Designing a minibinder against a RimI-like acetylase

The starting design is a helical minibinder of 65 residues. It rests its third and fourth helices against the target, a ribosomal protein S18 acetylase RimI-like enzyme. All structures and outcomes here are model predictions, so experiments might show something different.

Target sequence: MLTSHTYKIRASEMKDANQLMELDMLVWDACNSPAPMQWRSRQQYLQYCPPGSQLIAVQEDRVCGYVGFHPPTGMPVNRHVYEIHIAVHPEYRRSGVATALMRAMKQYAMEQGIQKLRLRVLSSNPGAVAFYEQCGFITEGRLVSEFRIGGRDVDDILMAYFLET

Starting binder: MSEQEKFFQMLKDAIKKGDKEEYKKILREFKKRYKSESDLDKAFMAVKDVASPEMLEIMLDVFDE

Computed backbone of the complex, before any changes:
């Protein structure tokens, strides 16, 4: 068994943009996102996802996954909250990448004074719901029939994790 | 003001004027002096909120040279 440190986790840099754009196009589909992610240019991507806006898992210069994070709004009153989303390259699923990214996200968030992580997950993606529950997230809301995807109604499940102070 | 911060102000001034040739000149001098990925990222972060999409594309093209 290799050591648990087969991945390096670091903040995203401008040089990672092409791999991250490719990963987004590969990972986000109708089962886990209301709309497919399409990036038209590296410049467009970097305006939405600037350097440092993600933690990425890297193995031998290959991006294996990321956790993106941002304040939910521009308002000071919820600056203690990050909204997050995780993507793992299909070839690295079931290899601990998502768990490692979530652990790093929690540690980074604590260092930044963040007290709550929140996320949205489609009811059509029960595997992700189960993963987040195993990470200690609880469901705090459900927007019933919020989306219609492929002719079927899908709920938007709101989940949260509360960090120690 | 640090030398790096002076570069960032010069970039912002060129953006405000719409002076693409001066902007490219400043970017090339910055890249020549500061080659690390961290420094290039800082330049992007310094101008991303005031530069047009075209000016940001120019920055990325110069950094790729």
């Amino acid at each position: 068994m290799l050591t648990s440190h087969t991945y390096k986790i670091r903040a995203s840099e401008m040089k990672d943009a092409n791999q991250l754009m490719e990963l987004d196009m590969l990972v986000w589909d109708a089962c886990n996102s209301p709309a497919p992610m399409q990036w038209r240019s590296r410049q467009q991507y970097l305006q939405y996802c600037p350097p440092g806006s993600q933690l990425i898992a890297v193995q031998e210069d290959r991006v294996c996954g990321y956790v993106g994070f941002h304040p939910p709004t521009g308002m000071p009153v919820n600056r203690h909250v990050y909204e997050i989303h995780i993507a793992v390259h299909p070839e690295y699923r079931r290899s601990g990448v998502a768990t490692a990214l979530m652990r790093a996200m929690k540690q980074y968030a604590m260092e930044q004074g963040i007290q709550k992580l929140r996320l949205r997950v489609l009811s059509s993606n029960p595997g992700a719901v189960a993963f987040y529950e195993q990470c200690g997230f609880i469901t705090e809301g459900r927007l019933v029939s919020e989306f219609r995807i492929g002719g079927r109604d899908v709920d938007d499940i709101l989940m949260a994790y509360f960090l120690e102070t | 003001m640090s030398e790096q911060e002076k570069f960032f102000q010069m970039l912002k001034d060129a953006i405000k004027k719409g002076d693409k040739e001066e902007y490219k000149k400043i970017l090339r001098e910055f890249k020549k002096r500061y080659k690390s990925e961290s420094d290039l990222d800082k330049a992007f972060m310094a101008v991303k909120d005031v530069a047009s999409p075209e000016m940001l594309e120019i920055m990325l093209d110069v950094f790729d040279e």

Binder helix 3 lies across the target's loop residues E13, P50 and P51 and helical residues M14, K15 and L46. Helix 4 meets target M14 and a helix carrying R42, Q43, L46 and Q47. To begin with, this is the best design so far, the one each mutant is built from and compared with.

The first mutant is K48R+L56R. Binder K48 lies against target P50, and L56 against target Q47. It ranks worse and is dropped. No reliable bound arrangement emerges, perhaps because two long, charged side chains suit this patch poorly.

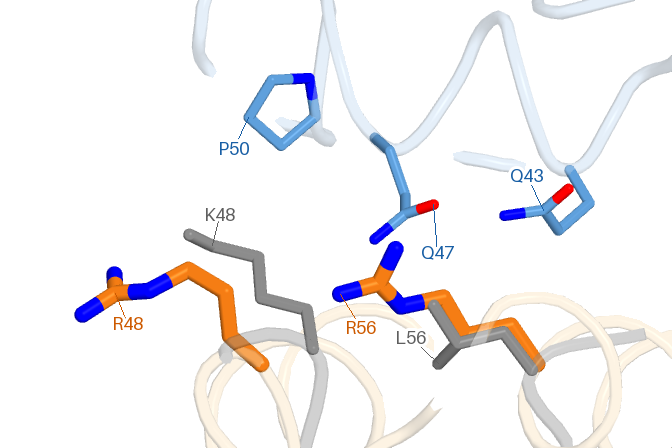
K48R+L56R overlaid on the earlier pose near target Q43, Q47 and P50, with old side chains gray, new ones orange and target residues blue. Throughout, dashed lines are the polar contacts of just the one model drawn; the text goes by what most predictions agree on, which may be fewer bonds.

In F44W+K48L, the outgoing phenylalanine touches target M14, L46 and P51, and the lysine touches P50. Predicted binding is far stronger, and both changes are kept. W44 retains those neighbors, adds target Q43 and hydrogen bonds to the backbone of L46. Binder L48 covers target Q47 as well as P50, while L60 loses target M14. The larger ring, its NH donor and the nonpolar leucine may all contribute.

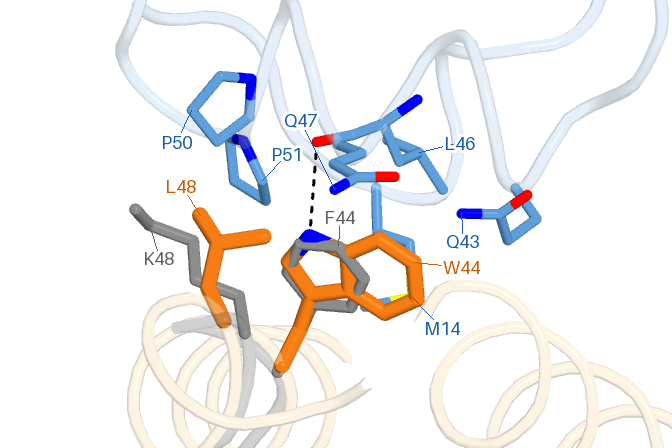
F44W+K48L among target M14, Q43, L46, Q47, P50 and P51.

W44I+M45I replaces that tryptophan and the neighboring methionine, which now rests on target P50 and P51. This mutant ranks worse. I44 reaches only target M14 and P51, without the hydrogen bond, and I45 only P51. The shorter, branched side chains probably cover too little surface, despite new contacts elsewhere.

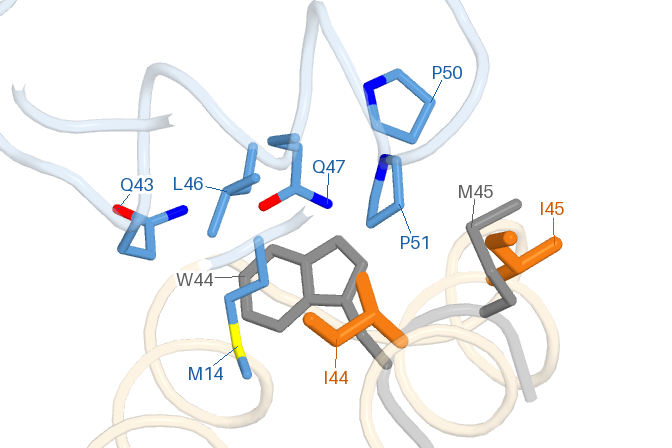
W44I+M45I with target M14, L46, P50 and P51.

Next comes D41W+M45L. Binder D41 hydrogen bonds to the backbone of target M14 and touches M14 and P51, while M45 covers the two prolines. Predicted binding is far weaker. W41 spreads over target M14, L46, P50 and P51, but L45 has no lasting contact, W44 loses its hydrogen bond, and L48 and L56 lose some packing. A second bulky ring may push its neighbors out of place.

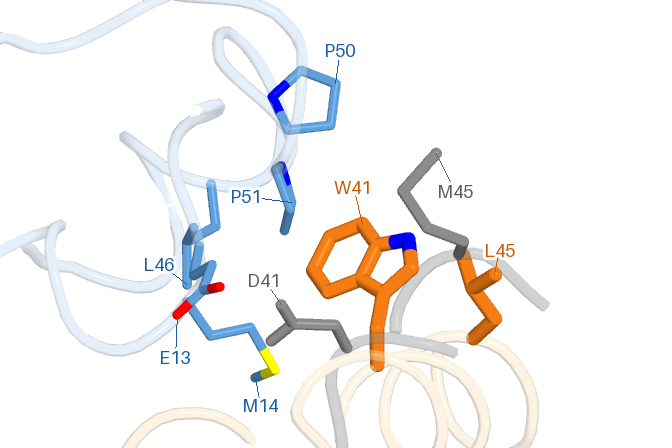
D41W+M45L beside target M14, L46, P50 and P51.

E37K+D64H changes two acidic binder residues: E37 on helix 3 touches target K15, and D64 on helix 4 forms a salt bridge with target R42. The pair ranks far worse, with no dependable placement on the target. Lysine may repel K15, and a mostly neutral histidine is probably a poor partner for R42.

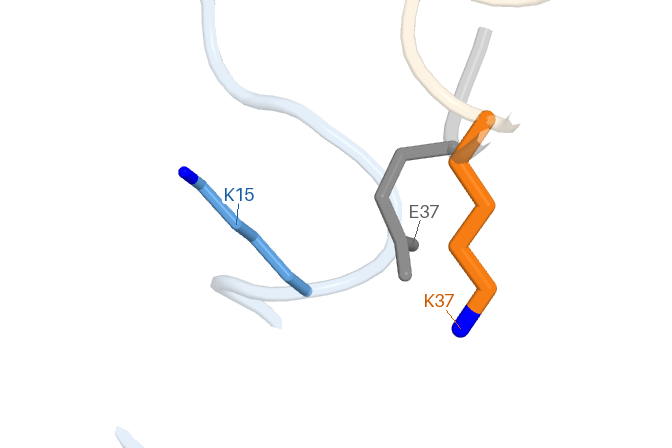
E37K next to target K15.

D41G+L48F swaps out the aspartate bonded to target M14 and the leucine lying on Q47 and P50. It ranks far worse, and how it would dock is unclear. Glycine has no side chain to offer and tends to destabilize helices, though the bulkier phenylalanine could also be responsible.

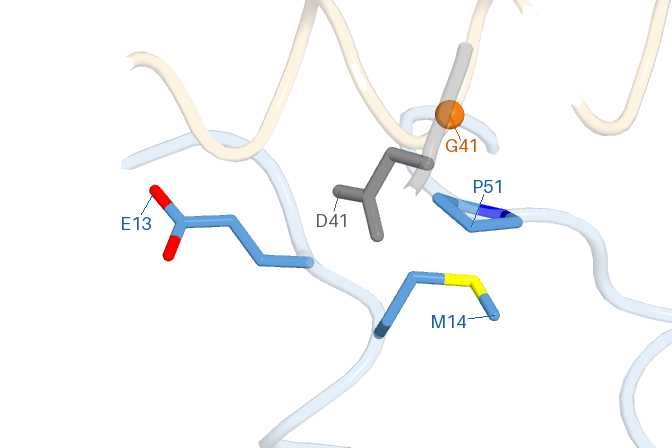
D41G near target E13, M14 and P51.

With W44L+E57L, leucines replace the tryptophan bonded to target L46 and a helix 4 glutamate that touches target Q43. Predicted binding is much weaker, and the binder finds no settled position. Leucine lacks both the broad ring and the hydrogen bond donor, a plausible cause that cannot be separated from E57L.

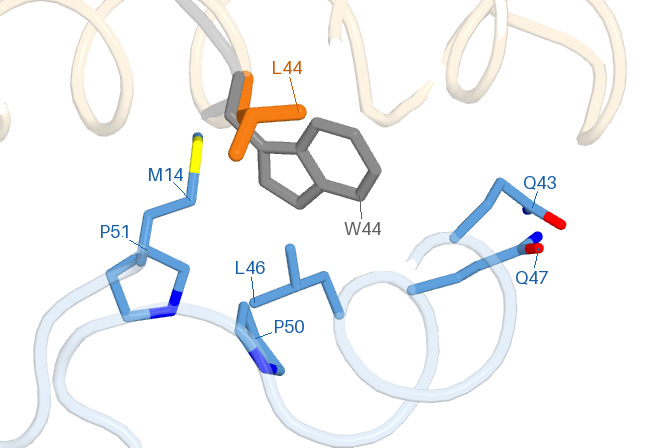
W44L overlaid on the earlier pose, with target M14, Q43, L46 and P51.

M45Y+L56H alters the methionine on target P50 and P51 and the leucine on target Q43 and Q47. The result ranks far worse. There is no trustworthy complex to inspect, but rigid, partly polar rings may fit these spots less well than flexible nonpolar chains.

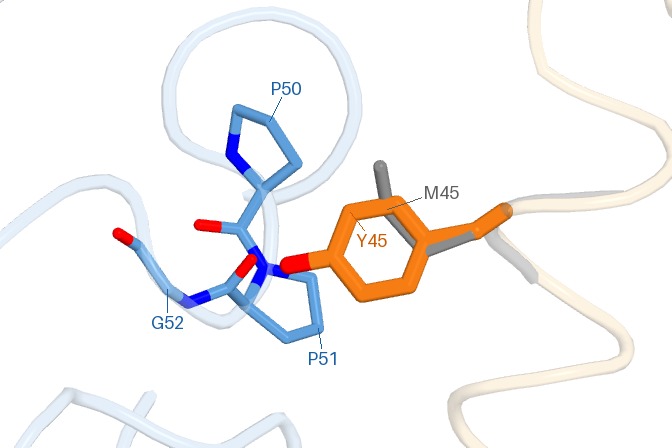
M45Y overlaid on the earlier pose, by target P50, P51 and G52.

L48K+L56T changes both leucines around target Q47, of which L48 also touches P50 and L56 also touches Q43. Predicted binding is far weaker, and the docking becomes uncertain. Restoring the original lysine while shortening residue 56 likely removes useful nonpolar packing.

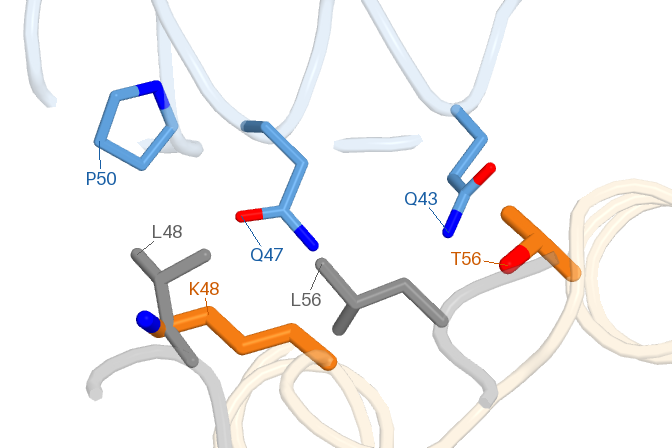
L48K+L56T with target Q43, Q47 and P50.

In W44F+L48I, the tryptophan bonded to target L46 returns to phenylalanine, and the leucine on Q47 and P50 becomes its isomer. This ranks worse. F44 loses the hydrogen bond and target Q43, and I48 loses target Q47, although binder L60 regains M14. The contacts resemble those of the starting design, suggesting that shape and hydrogen bonding matter beyond simply being nonpolar.

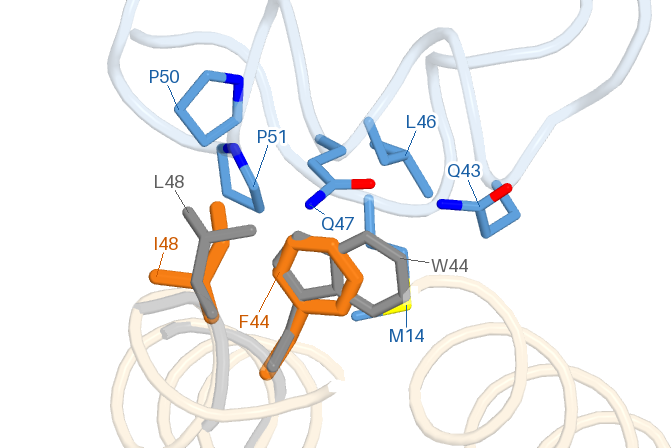
W44F+L48I among target M14, Q43, L46, Q47 and P50.

L40F+D64H involves a helix 3 leucine that only grazes target M14 and the aspartate paired with target R42. It ranks much worse, with no convincing bound structure. Both mutants containing D64H fare this way, which points to the salt bridge, though neither tests it alone.

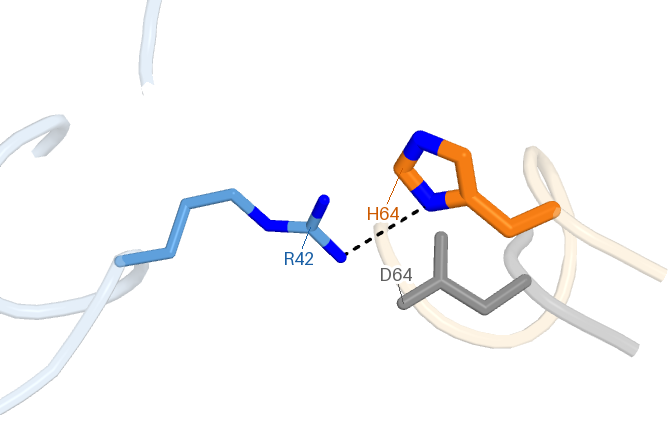
D64H next to target R42.

L48F+P53D replaces the leucine on target Q47 and P50 and a helix 4 proline that brushes Q43 and Q47. Predicted binding is far weaker. D53 gains a hydrogen bond to target Q43, but F48 leaves P50 and hardly reaches Q47. The new bond apparently cannot make up for the lost packing.

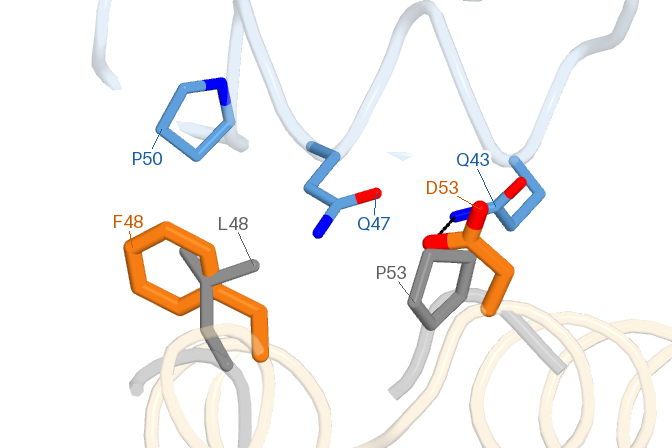
L48F+P53D beside target Q43, Q47 and P50.

F30Y+E37H combines a helix 2 position that has no regular target contact with the glutamate against target K15. The mutant ranks better and becomes the best design so far. H37 still touches K15, Y30 stays off the interface, and binder L60 regains target M14. Removing a negative charge near target E13 might help, as might an effect of Y30 on the fold, but the contacts do not settle it.

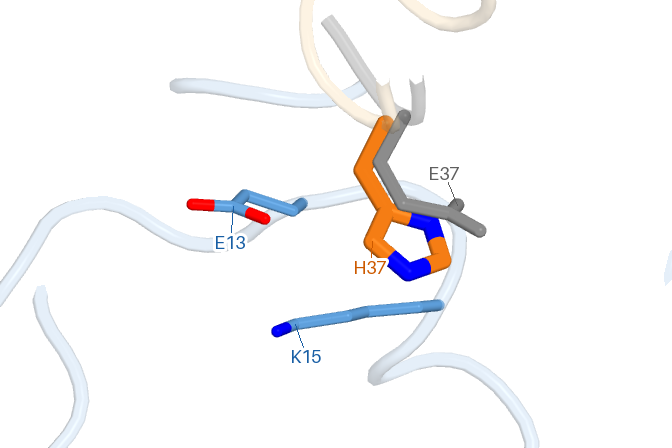
E37H with target E13 and K15.

D41R+W44F changes both binder residues that hydrogen bond to the target backbone, D41 at M14 and W44 at L46. D41 also sits close to the like charge of target E13. Predicted binding is much weaker, with no clear binding arrangement. Arginine could in principle pair with E13, but giving up those backbone bonds probably costs more.

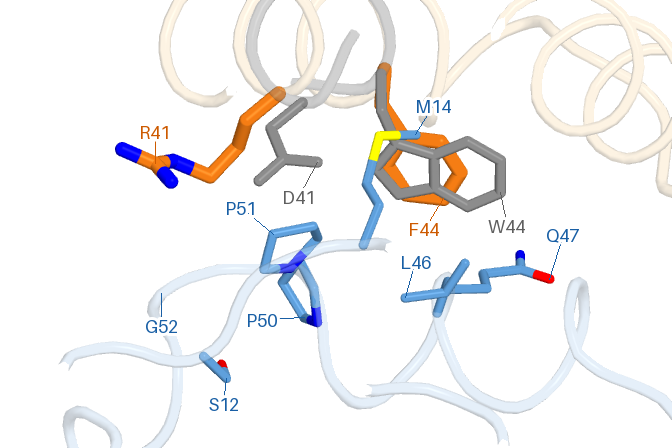
D41R+W44F near target M14, L46, P50 and P51.

On helix 4, L56K+E57I replaces the leucine touching target Q43 and Q47 and the glutamate touching Q43. It ranks far worse. Both new residues still meet Q43, and K56 trades packing against Q47 for a hydrogen bond. Binder F63 takes over from L60 at target M14. Position 56 may prefer a nonpolar side chain, though these modest shifts hardly explain so large a drop.

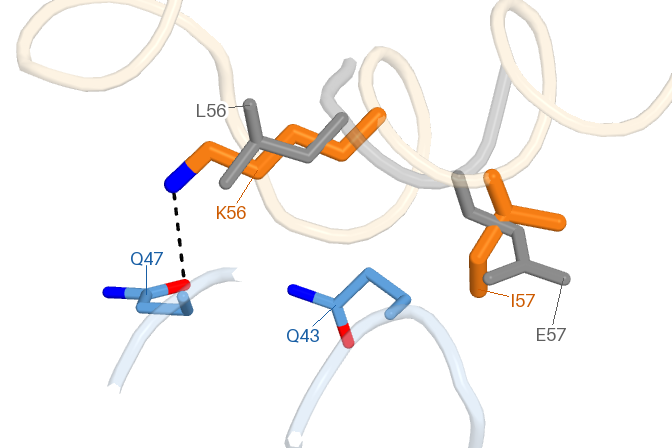
L56K+E57I against target Q43 and Q47.

K35P+M59V changes a binder loop residue and a helix 4 residue, neither in sustained contact with the target. Predicted binding is stronger, and both changes carry forward. The new residues also stay off the interface, and L60 loses target M14, so the contacts do not explain the gain. Proline may stiffen the loop, or valine may adjust the binder's internal packing.

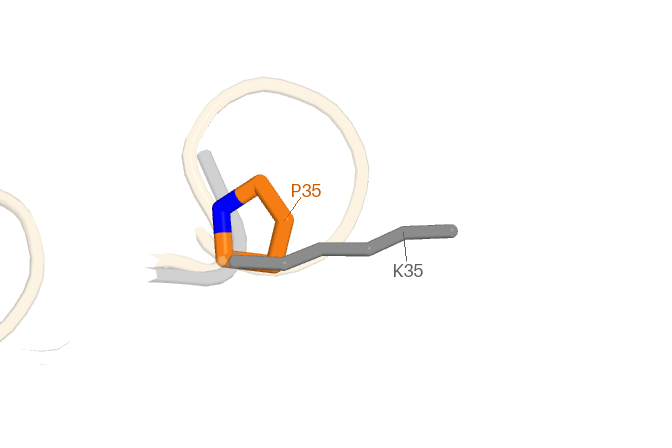
K35P, with no target residue close enough to be drawn.

H37Q+M55F replaces the histidine on target K15 and a helix 4 methionine with no stable target contact. It ranks about the same and is not adopted. Q37 touches target E13 as well as K15, F55 remains off the interface, and binder D41 is no longer close to the charge of E13. Position 37 seems to accept either largely neutral polar side chain.

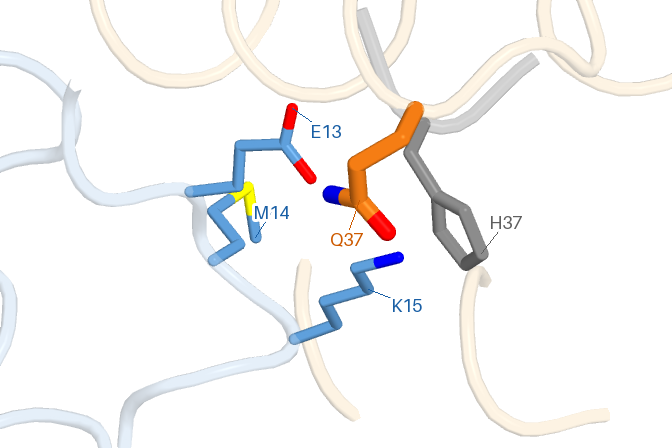
H37Q beside target E13, M14 and K15.

The best design overall carries F30Y+K35P+E37H+F44W+K48L+M59V. It ranks far better than the start, and its interface is predicted with confidence.

Final binder: MSEQEKFFQMLKDAIKKGDKEEYKKILREYKKRYPSHSDLDKAWMAVLDVASPEMLEIVLDVFDE

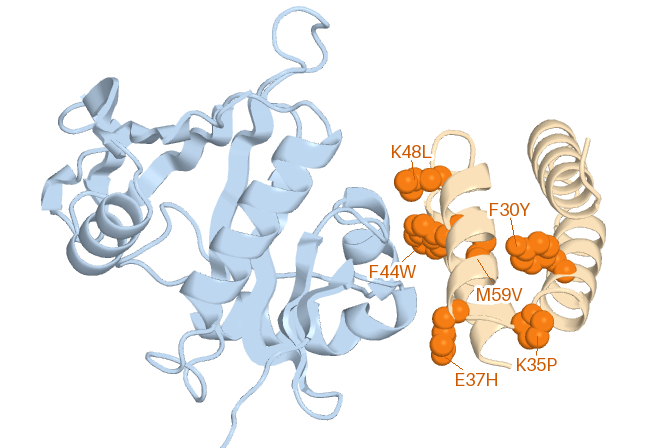
The whole final complex, with the target pale blue, the binder pale orange and side chains that differ from the start as orange spheres.

Against this target, the predictions favor a nonpolar center with polar anchors around it, although paired changes leave each residue's share uncertain. At the center, tryptophan at binder position 44 spans target M14, Q43, L46 and P51 and bonds to the L46 backbone. Methionine at 45 covers target P50 and P51, while leucines at 48, 56 and 60 line the target surface from R42 to P50. Around them, binder D41 bonds to the backbone of target M14, E57 rests on target Q43, and D64 pairs with target R42. Histidine or glutamine suits position 37, beside target K15.

The predictions disfavor mutants that shrink W44, replace M45, E57 or either aspartate anchor, put lysine at 37, or exchange the leucines at 48 and 56 for charged, aromatic or beta-branched side chains. They also suggest that an extra hydrogen bond is a poor trade for established packing, and that positions away from the interface are worth exploring.